# Design note: a minibinder for a MarR family regulator

The target is a MarR family winged helix-turn-helix transcriptional regulator from unclassified Streptomyces, and the binder is a minibinder of 94 residues.

Target sequence: MAANVAGEDRLENQWRDILSVHARTMCEIDRALHPHGLGASDFEVLDVLVSSELAHEGEHCRVQNIADRVHLSQSALSRLIGRLEKDGLVERTGCLEDRRGVWVALTRKGRDLHTEVRPLQRAVLTRMLNAQVRSS

Starting binder sequence: SLFSPEEIKRLEKVIPKNPALAILYKTMLKRIKKTEGDPAAYRSAQQDLESVLALAKRFEEKGPKDPVQIAILAAQIEKYAPYLTEEELRIARQ

Backbone model:
């Protein structure tokens, strides 16, 4: 009984550490990408689209599939895609094969921006996740 | 966005003039060859080469002192540090 209660408190502390690392990592990515006009979540959407292209899943990706991979609500993702489209980084398209879904593709500007800043985002991610080890 | 083997051969003949970019470029080309048996590493190495080429173009456009582009260069140097000699790393970091 007592050991089980102490284990639950340790799990809660581990959970708070994960939340802290995530929040600080997103903040540092936002800071690194800000001079390029991108937020951390903006980059995640671009990165999913690039990954889909490289895996030969096509140049178009359904909004629902993007939402599942970036772990955003569909409403938050819809607003984010709207901003990216306004900035000329992505575009919404009607899929010729499935006209009921909303599909998103990178523009050339979006692809070029992703190529340019990917090293910054990867460097921050590596630094923050490798440095997350605090002695428990 | 990925480079074909023929494109890789052509890229081996054109080296950026900037010393840090030249070191990274040559190292990245070697890593692409070394990672052919690992699809994820191969793809990542090719994406890094694309980024160095984009960075070289930015240095031509904005000069080598633009802090935004220097931050990207620094990120790449630290990622590739394990594959550089001590002298190459010293040159790249200056």
């Amino acid at each position: 009984m007592a050991a089980n209660v102490a284990g639950e408190d340790r799990l809660e502390n581990q959970w708070r550490d994960i939340l802290s690392v995530h929040a600080r990592t997103m903040c540092e990515i936002d800071r690194a990408l800000h001079p390029h006009g991108l937020g951390a979540s903006d980059f995640e959407v671009l990165d999913v689209l690039v990954s889909s292209e490289l895996a030969h899943e096509g140049e178009h990706c359904r909004v629902q599939n993007i939402a599942d991979r970036v772990h955003l609500s569909q409403s938050a993702l819809s607003r984010l895609i709207g901003r990216l489209e306004k900035d000329g980084l992505v575009e919404r398209t009607g899929c010729l094969e499935d006209r009921r879904g909303v599909w998103v593709a990178l523009t050339r500007k979006g692809r070029d921006l992703h190529t340019e800043v990917r090293p910054l985002q990867r460097a921050v991610l590596t630094r923050m996740l490798n440095a997350q080890v605090r002695s428990s | 966005s990925l480079f074909s083997p023929e494109e890789i051969k052509r890229l081996e003949k054109v080296i950026p003039k900037n010393p840090a970019l030249a070191i990274l470029y040559k190292t990245m080309l070697k890593r692409i060859k070394k990672t052919e048996g690992d699809p994820a590493a191969y793809r990542s190495a090719q994406q890094d080469l694309e980024s160095v080429l984009a960075l070289a173009k930015r240095f031509e456009e904005k000069g080598p002192k633009d802090p935004v582009q220097i931050a990207i260069l620094a990120a790449q140097i630290e990622k590739y540090a394990p594959y550089l000699t001590e002298e190459e790393l010293r040159i790249a970091r200056q």

Everything said here about structure and binding comes from computational prediction, not from measurement.

## Round 1: p.Ser51Ala and p.Ile72Met

This round swaps two binder residues together, p.Ser51Ala in helix 3 and p.Ile72Met in helix 4. The pair is predicted to be strongly deleterious, and neither swap is kept. In the starting design, Ser51 hydrogen-bonds to the backbone of the target's Thr115 and rests on its Pro119, while Ile72 lies against the target's Glu116, Pro119 and Leu120. With both changed, the model can no longer place the binder with confidence. Alanine has no hydroxyl to replace the serine's hydrogen bond, which may be part of the cause, but the two swaps are not separated.

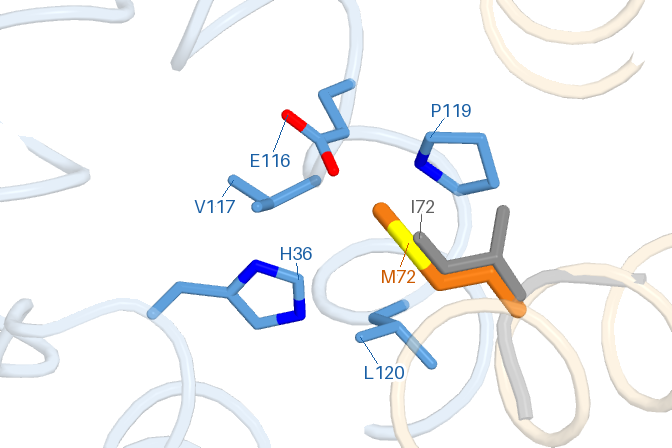
Close-up of p.Ile72Met laid onto the earlier design's pose, with the old side chain in gray, the new one in orange and target residues including Glu116, Pro119 and Leu120 in blue. The close-ups each come from a single predicted structure, whose polar contacts are dashed; a bond that most other predictions lack is treated as absent in the text.

## Round 2: p.Leu2Phe and p.Ser51Pro

Here p.Leu2Phe, in the loop at the start of the binder, is paired with p.Ser51Pro in helix 3. The predicted effect is negative and large, so the best design so far stays as it was. Leu2 had been packing against the target's Leu54, and Ser51 had been holding Thr115 and Pro119 of the target. No reliable placement survives the change. Proline lacks the serine's hydroxyl and tends to disrupt a helix, so it is a plausible culprit, though the phenylalanine cannot be cleared.

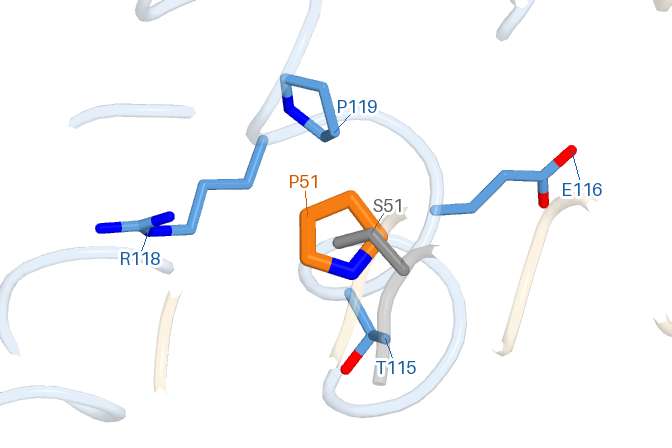
Close-up of p.Ser51Pro laid onto the earlier design's pose, with the target's Thr115, Glu116, Arg118 and Pro119.

## Round 3: p.Ala75Leu and p.Lys79Arg

Two helix 4 residues change at once, p.Ala75Leu and p.Lys79Arg. Computed binding goes down sharply, and both are dropped. Ala75 sits against the target's Leu120, whereas Lys79 lies near the target's Arg118, which carries the same positive charge. The new pair leaves the model without a trustworthy pose. Arginine keeps the unfavorable charge and leucine is bulkier than alanine, so either swap, or both, could contribute.

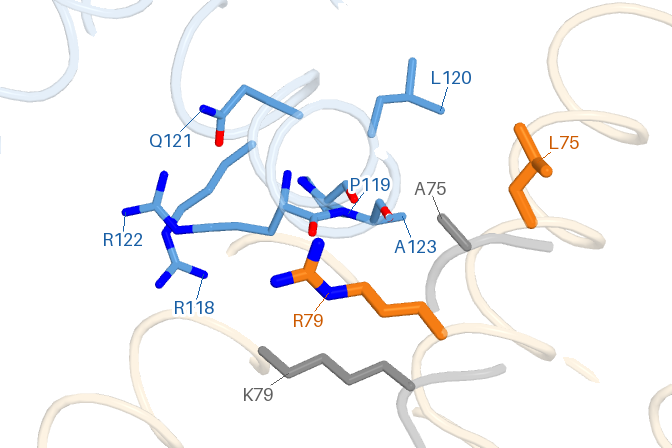
Close-up of p.Ala75Leu and p.Lys79Arg laid onto the earlier design's pose, with target residues including Arg118, Leu120, Arg122 and Ala123.

## Round 4: p.Ala71Glu and p.Gln76Pro

The swaps are p.Ala71Glu and p.Gln76Pro, both in helix 4. Together they are predicted to destabilize the complex severely, and they go no further. Ala71 only grazes the target's Leu120, and Gln76 packs against the target's Pro119. Afterward the binder's position is uncertain. A proline within a helix is a likely source of trouble, and a charged glutamate gains little beside a leucine, but the round does not divide the blame.

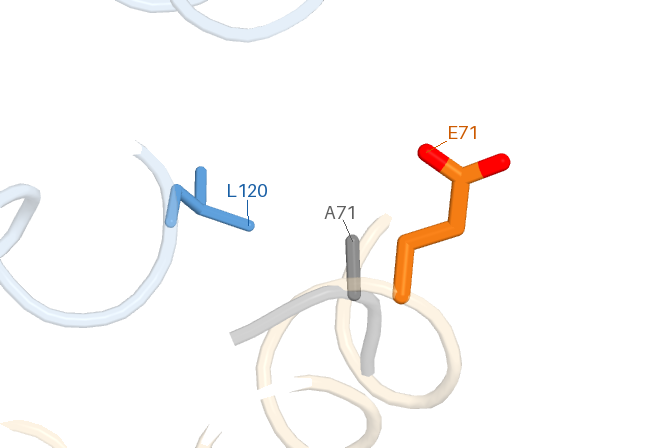
Close-up of p.Ala71Glu laid onto the earlier design's pose, with the target's Leu120.

## Round 5: p.Val68Lys

A single swap in helix 4, p.Val68Lys, is predicted to be beneficial, and it is carried forward into the best design so far. Val68 packs on the target's His36 alone. Lys68 reaches both His36 and the neighboring Pro35. The likely reason is length: lysine has a longer chain than valine and can cover more of this patch.

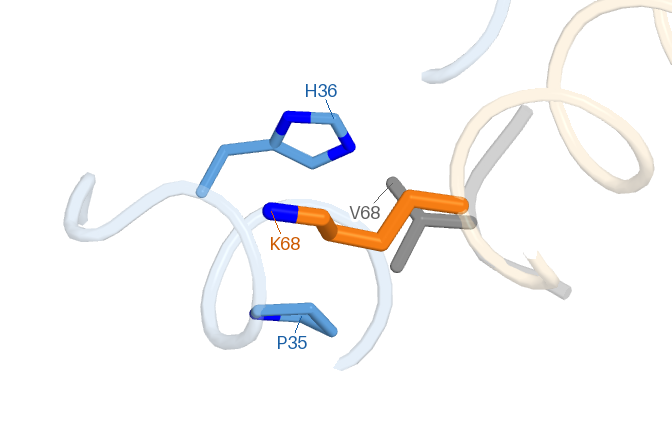
Close-up of p.Val68Lys, with the target's Pro35 and His36.

## Round 6: p.Ile72Arg

With Lys68 now in place, p.Ile72Arg is tried alone in helix 4. The result is a large predicted loss, and Ile72 is retained. The isoleucine had been touching the target's Glu116, Pro119 and Leu120; the arginine keeps no lasting contact with the target, and the binder settles in a different pose. Putting a charged side chain where a nonpolar one met proline and leucine probably costs more than any attraction to Glu116 returns.

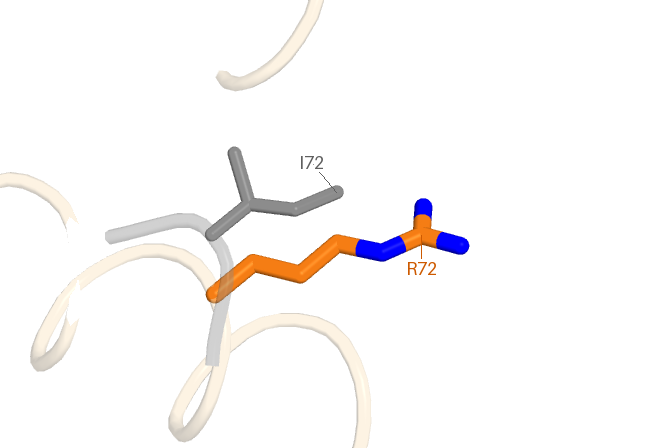
Close-up of p.Ile72Arg with the old binder laid onto the new pose, where no target residue is close enough to be drawn.

## Round 7: p.Arg43Trp

In helix 3, p.Arg43Trp is predicted to be highly deleterious, and the arginine stays. Arg43 packs along the target's Leu54. Tryptophan is nonpolar enough to suit a leucine, yet the model loses confidence in where the binder sits. Its bulky, rigid ring system may simply not fit here, although the contacts alone cannot confirm that.

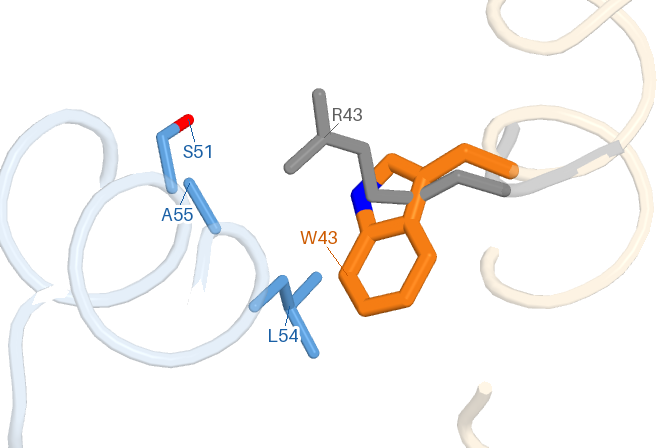
Close-up of p.Arg43Trp laid onto the earlier design's pose, with the target's Ser51, Leu54 and Ala55.

## Round 8: p.Arg58His

The next swap, p.Arg58His in helix 3, sends computed binding far down and is rejected. Arg58 forms a salt bridge with the target's Glu116, and His58 makes no lasting contact with the target at all. Histidine is shorter than arginine and often uncharged, which would explain the lost partnership.

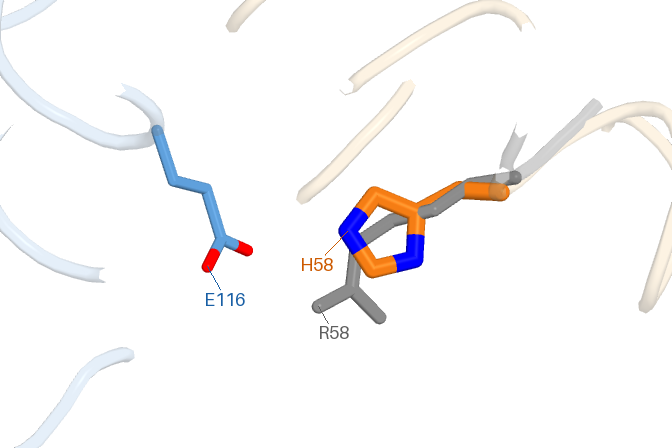
Close-up of p.Arg58His, with the target's Glu116.

## Round 9: p.Ala75Met

Position 75 in helix 4 returns, this time by itself, as p.Ala75Met. It is predicted to destabilize the complex by a wide margin, so alanine remains. In the best design so far, Ala75 packs on the target's Pro119 and Leu120. Methionine is nonpolar too, but it is much larger, and the pose becomes unreliable. Size, rather than polarity, looks like the problem.

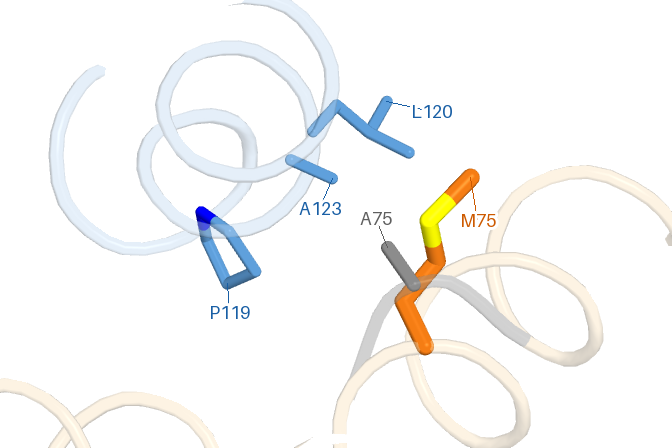
Close-up of p.Ala75Met, with the target's Pro119, Leu120 and Ala123.

## Round 10: p.Ala75Tyr

The same alanine is now exchanged for an aromatic residue, p.Ala75Tyr. Again the predicted effect is strongly negative, and the swap is discarded. The contacts at stake are those with the target's Pro119 and Leu120, and once more the model finds no dependable arrangement. Tyrosine is larger still than methionine, in keeping with a site that has little spare room.

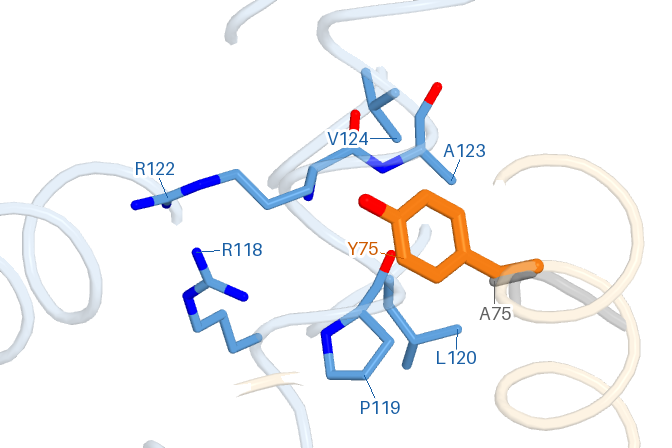
Close-up of p.Ala75Tyr laid onto the earlier design's pose, with target residues including Arg118, Pro119, Leu120 and Arg122.

## Round 11: p.Ser44Asn and p.Gln47Glu

Helix 3 takes two swaps, p.Ser44Asn and p.Gln47Glu. They bring a large predicted loss, and neither is adopted. On paper, Glu47 does well: it forms a salt bridge with the target's Arg118, packs on it, and makes a hydrogen bond to it through its own backbone. But Gln47's packing on the target's Leu54 is gone, Asn44 holds no steady contact, and Ala75 loses the target's Pro119. These losses seem too modest to account for the size of the drop, which remains partly unexplained.

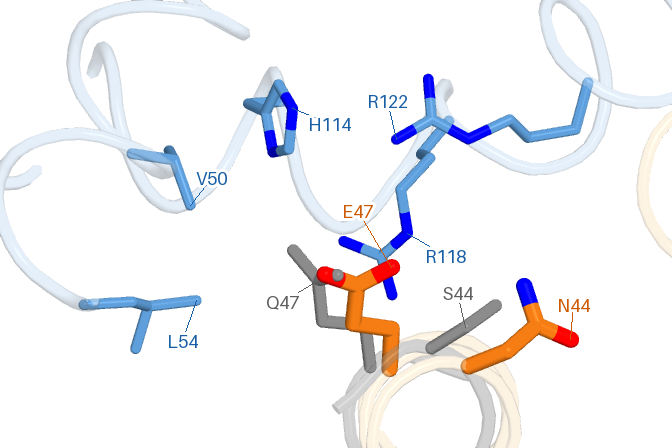
Close-up of p.Gln47Glu and p.Ser44Asn, with target residues including Val50, Leu54, His114 and Arg118.

## Round 12: p.Ser44Thr and p.Ser51Glu

Two helix 3 serines change, p.Ser44Thr and p.Ser51Glu. The combination is predicted to be severely deleterious, and both serines are kept. Ser44 has only a marginal contact with the target's Arg118, while Ser51 holds the backbone of Thr115 and packs on Pro119. The new pair yields no secure pose. Glutamate is longer than serine and charged, so it may crowd a spot that suits a small polar group; the threonine's share is unknown.

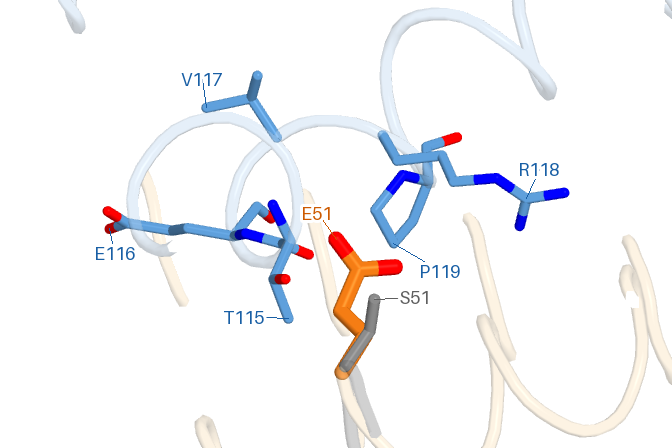
Close-up of p.Ser51Glu laid onto the earlier design's pose, with target residues including Thr115, Glu116, Arg118 and Pro119.

## Round 13: p.Asp48Val

A lone swap in helix 3, p.Asp48Val, produces another steep fall in computed binding and is not kept. Asp48 forms a salt bridge with the target's Arg118. Valine has no charge to offer that arginine, and the predicted placement is no longer secure. Losing the charge pairing is the simplest explanation.

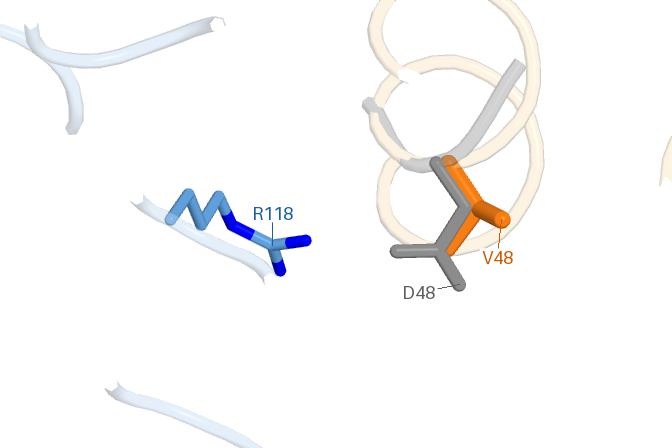
Close-up of p.Asp48Val laid onto the earlier design's pose, with the target's Arg118.

## Round 14: p.Pro16Ala and p.Lys79Val

This round joins p.Pro16Ala in helix 1 to p.Lys79Val in helix 4. The pair is predicted to stabilize the complex, and both swaps enter the best design so far. Residue 16 has no steady target contact before or after. Lys79 had been near the like-charged Arg118 of the target; Val79 instead packs on the target's Arg122 and Ala123. Leu2 also gains a backbone hydrogen bond to the target's Arg108 and packing on Arg111 and Thr115, while Gln47 and Gln69 lose their hydrogen bonds to Arg118 and Glu116. Relief from the charge clash may help, but the effects of the two swaps are not isolated.

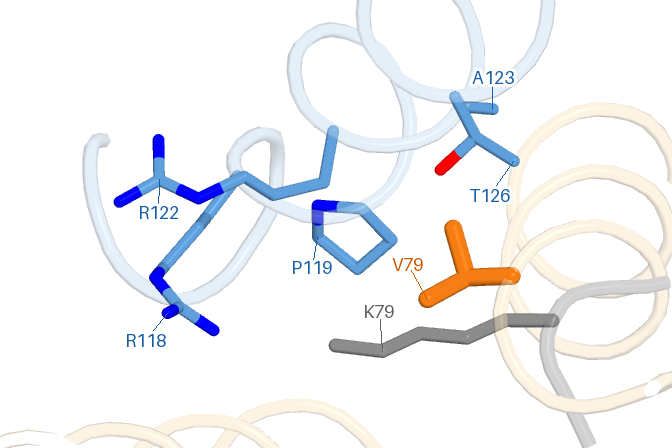
Close-up of p.Lys79Val, with target residues including Arg118, Arg122, Ala123 and Thr126.

## Round 15: p.Asp48Glu and p.Lys68Arg

Both swaps, p.Asp48Glu in helix 3 and p.Lys68Arg in helix 4, preserve charge. The pair is nonetheless predicted to be deleterious, a clear loss though not among the largest, and the best design so far is unchanged. Glu48 gives up the salt bridge and only brushes the target's Arg118. Arg68 still packs on Pro35 and His36 but loses the hydrogen bond that Lys68 makes to the backbone of Pro35. Arg43 picks up the target's Ala55, evidently without compensating. Side-chain length seems to matter here as well as charge.

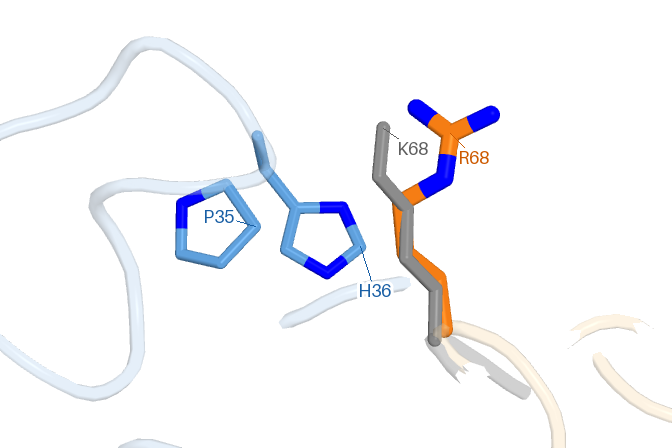
Close-up of p.Lys68Arg, with the target's Pro35 and His36.

## Round 16: p.Ser44Trp and p.Ala75Val

The swaps are p.Ser44Trp in helix 3 and p.Ala75Val in helix 4. Predicted binding suffers a large loss, and both are set aside. Ser44 now hydrogen-bonds to the target's Arg118, and Ala75 packs on Pro119 and Leu120. Neither contact can be relied on afterward, because the pose itself is in doubt. Tryptophan is far bulkier than serine and cannot be ruled out as the main cause; valine is only a modest enlargement.

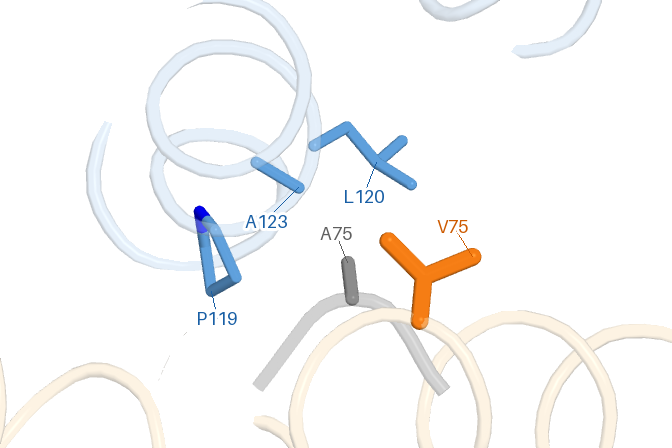
Close-up of p.Ala75Val laid onto the earlier design's pose, with the target's Pro119, Leu120 and Ala123.

## Round 17: p.Arg43Ala and p.Val79Ile

The pair p.Arg43Ala, in helix 3, and p.Val79Ile, in helix 4, is predicted to be neutral, so it is not carried forward. Ala43 loses the packing on the target's Leu54, and Lys68 loses its hydrogen bond to the backbone of Pro35. Ile79 keeps Arg122 and Ala123 and adds Pro119, as a slightly larger nonpolar side chain might. The gain and the losses may balance out.

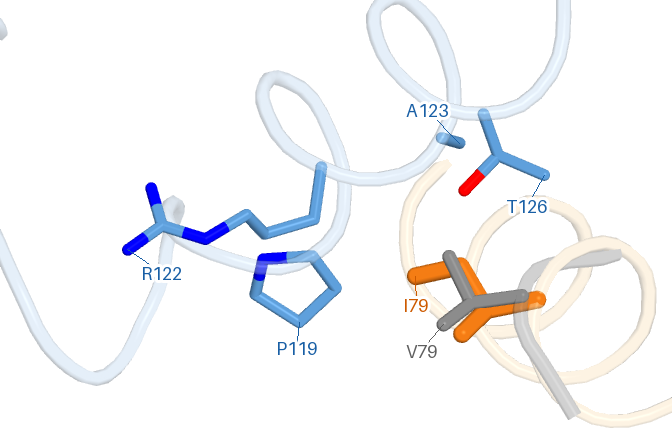
Close-up of p.Val79Ile, with the target's Pro119, Arg122, Ala123 and Thr126.

## The resulting design

The overall best is the design from round 14, which carries p.Pro16Ala, p.Val68Lys and p.Lys79Val. It is predicted to be far better than the start, with a confidently modelled interface.

Final binder sequence: SLFSPEEIKRLEKVIAKNPALAILYKTMLKRIKKTEGDPAAYRSAQQDLESVLALAKRFEEKGPKDPKQIAILAAQIEVYAPYLTEEELRIARQ

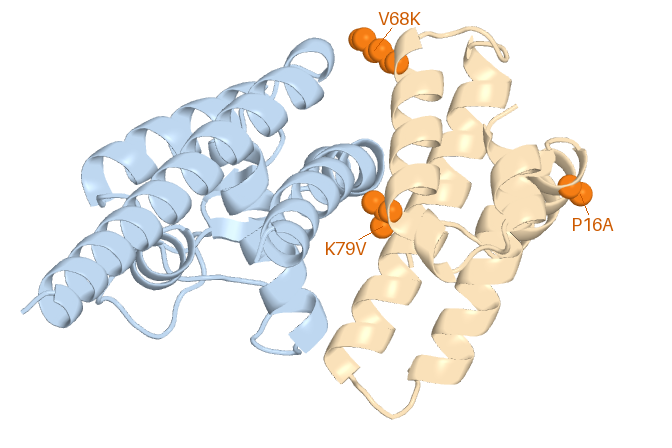
The whole final complex, with the target in pale blue, the binder in pale orange and the side chains that differ from the start as orange spheres.

## What this target wants from a binder

The predictions favor a binder that meets the target with two helices and matches charge with care. Asp48 and Arg58 pair with the target's Arg118 and Glu116. Losing either charge pairing through a single swap is costly, and lengthening Asp48 to glutamate removes its salt bridge in a round that also does worse.

Near the target's Pro119 and Leu120, position 72 favors a nonpolar side chain: arginine fails there alone, while methionine was tried only alongside another swap. Position 75 favors alanine. Methionine and tyrosine each fail alone, and leucine and valine fail in company, so larger residues are best avoided.

Position 51 appears to want a small polar residue. Alanine, proline and glutamate all lose, but always with a partner swap, so the case is suggestive only. Position 68 favors lysine over valine beside Pro35 and His36, with arginine less certain. At position 79, near the target's Arg118 and Arg122, a nonpolar side chain looks better than a positive one, though every swap there came with another. Position 43 tolerates alanine when residue 79 is isoleucine, but not tryptophan.

A new contact is no guarantee of improvement, as the added salt bridge at position 47 shows.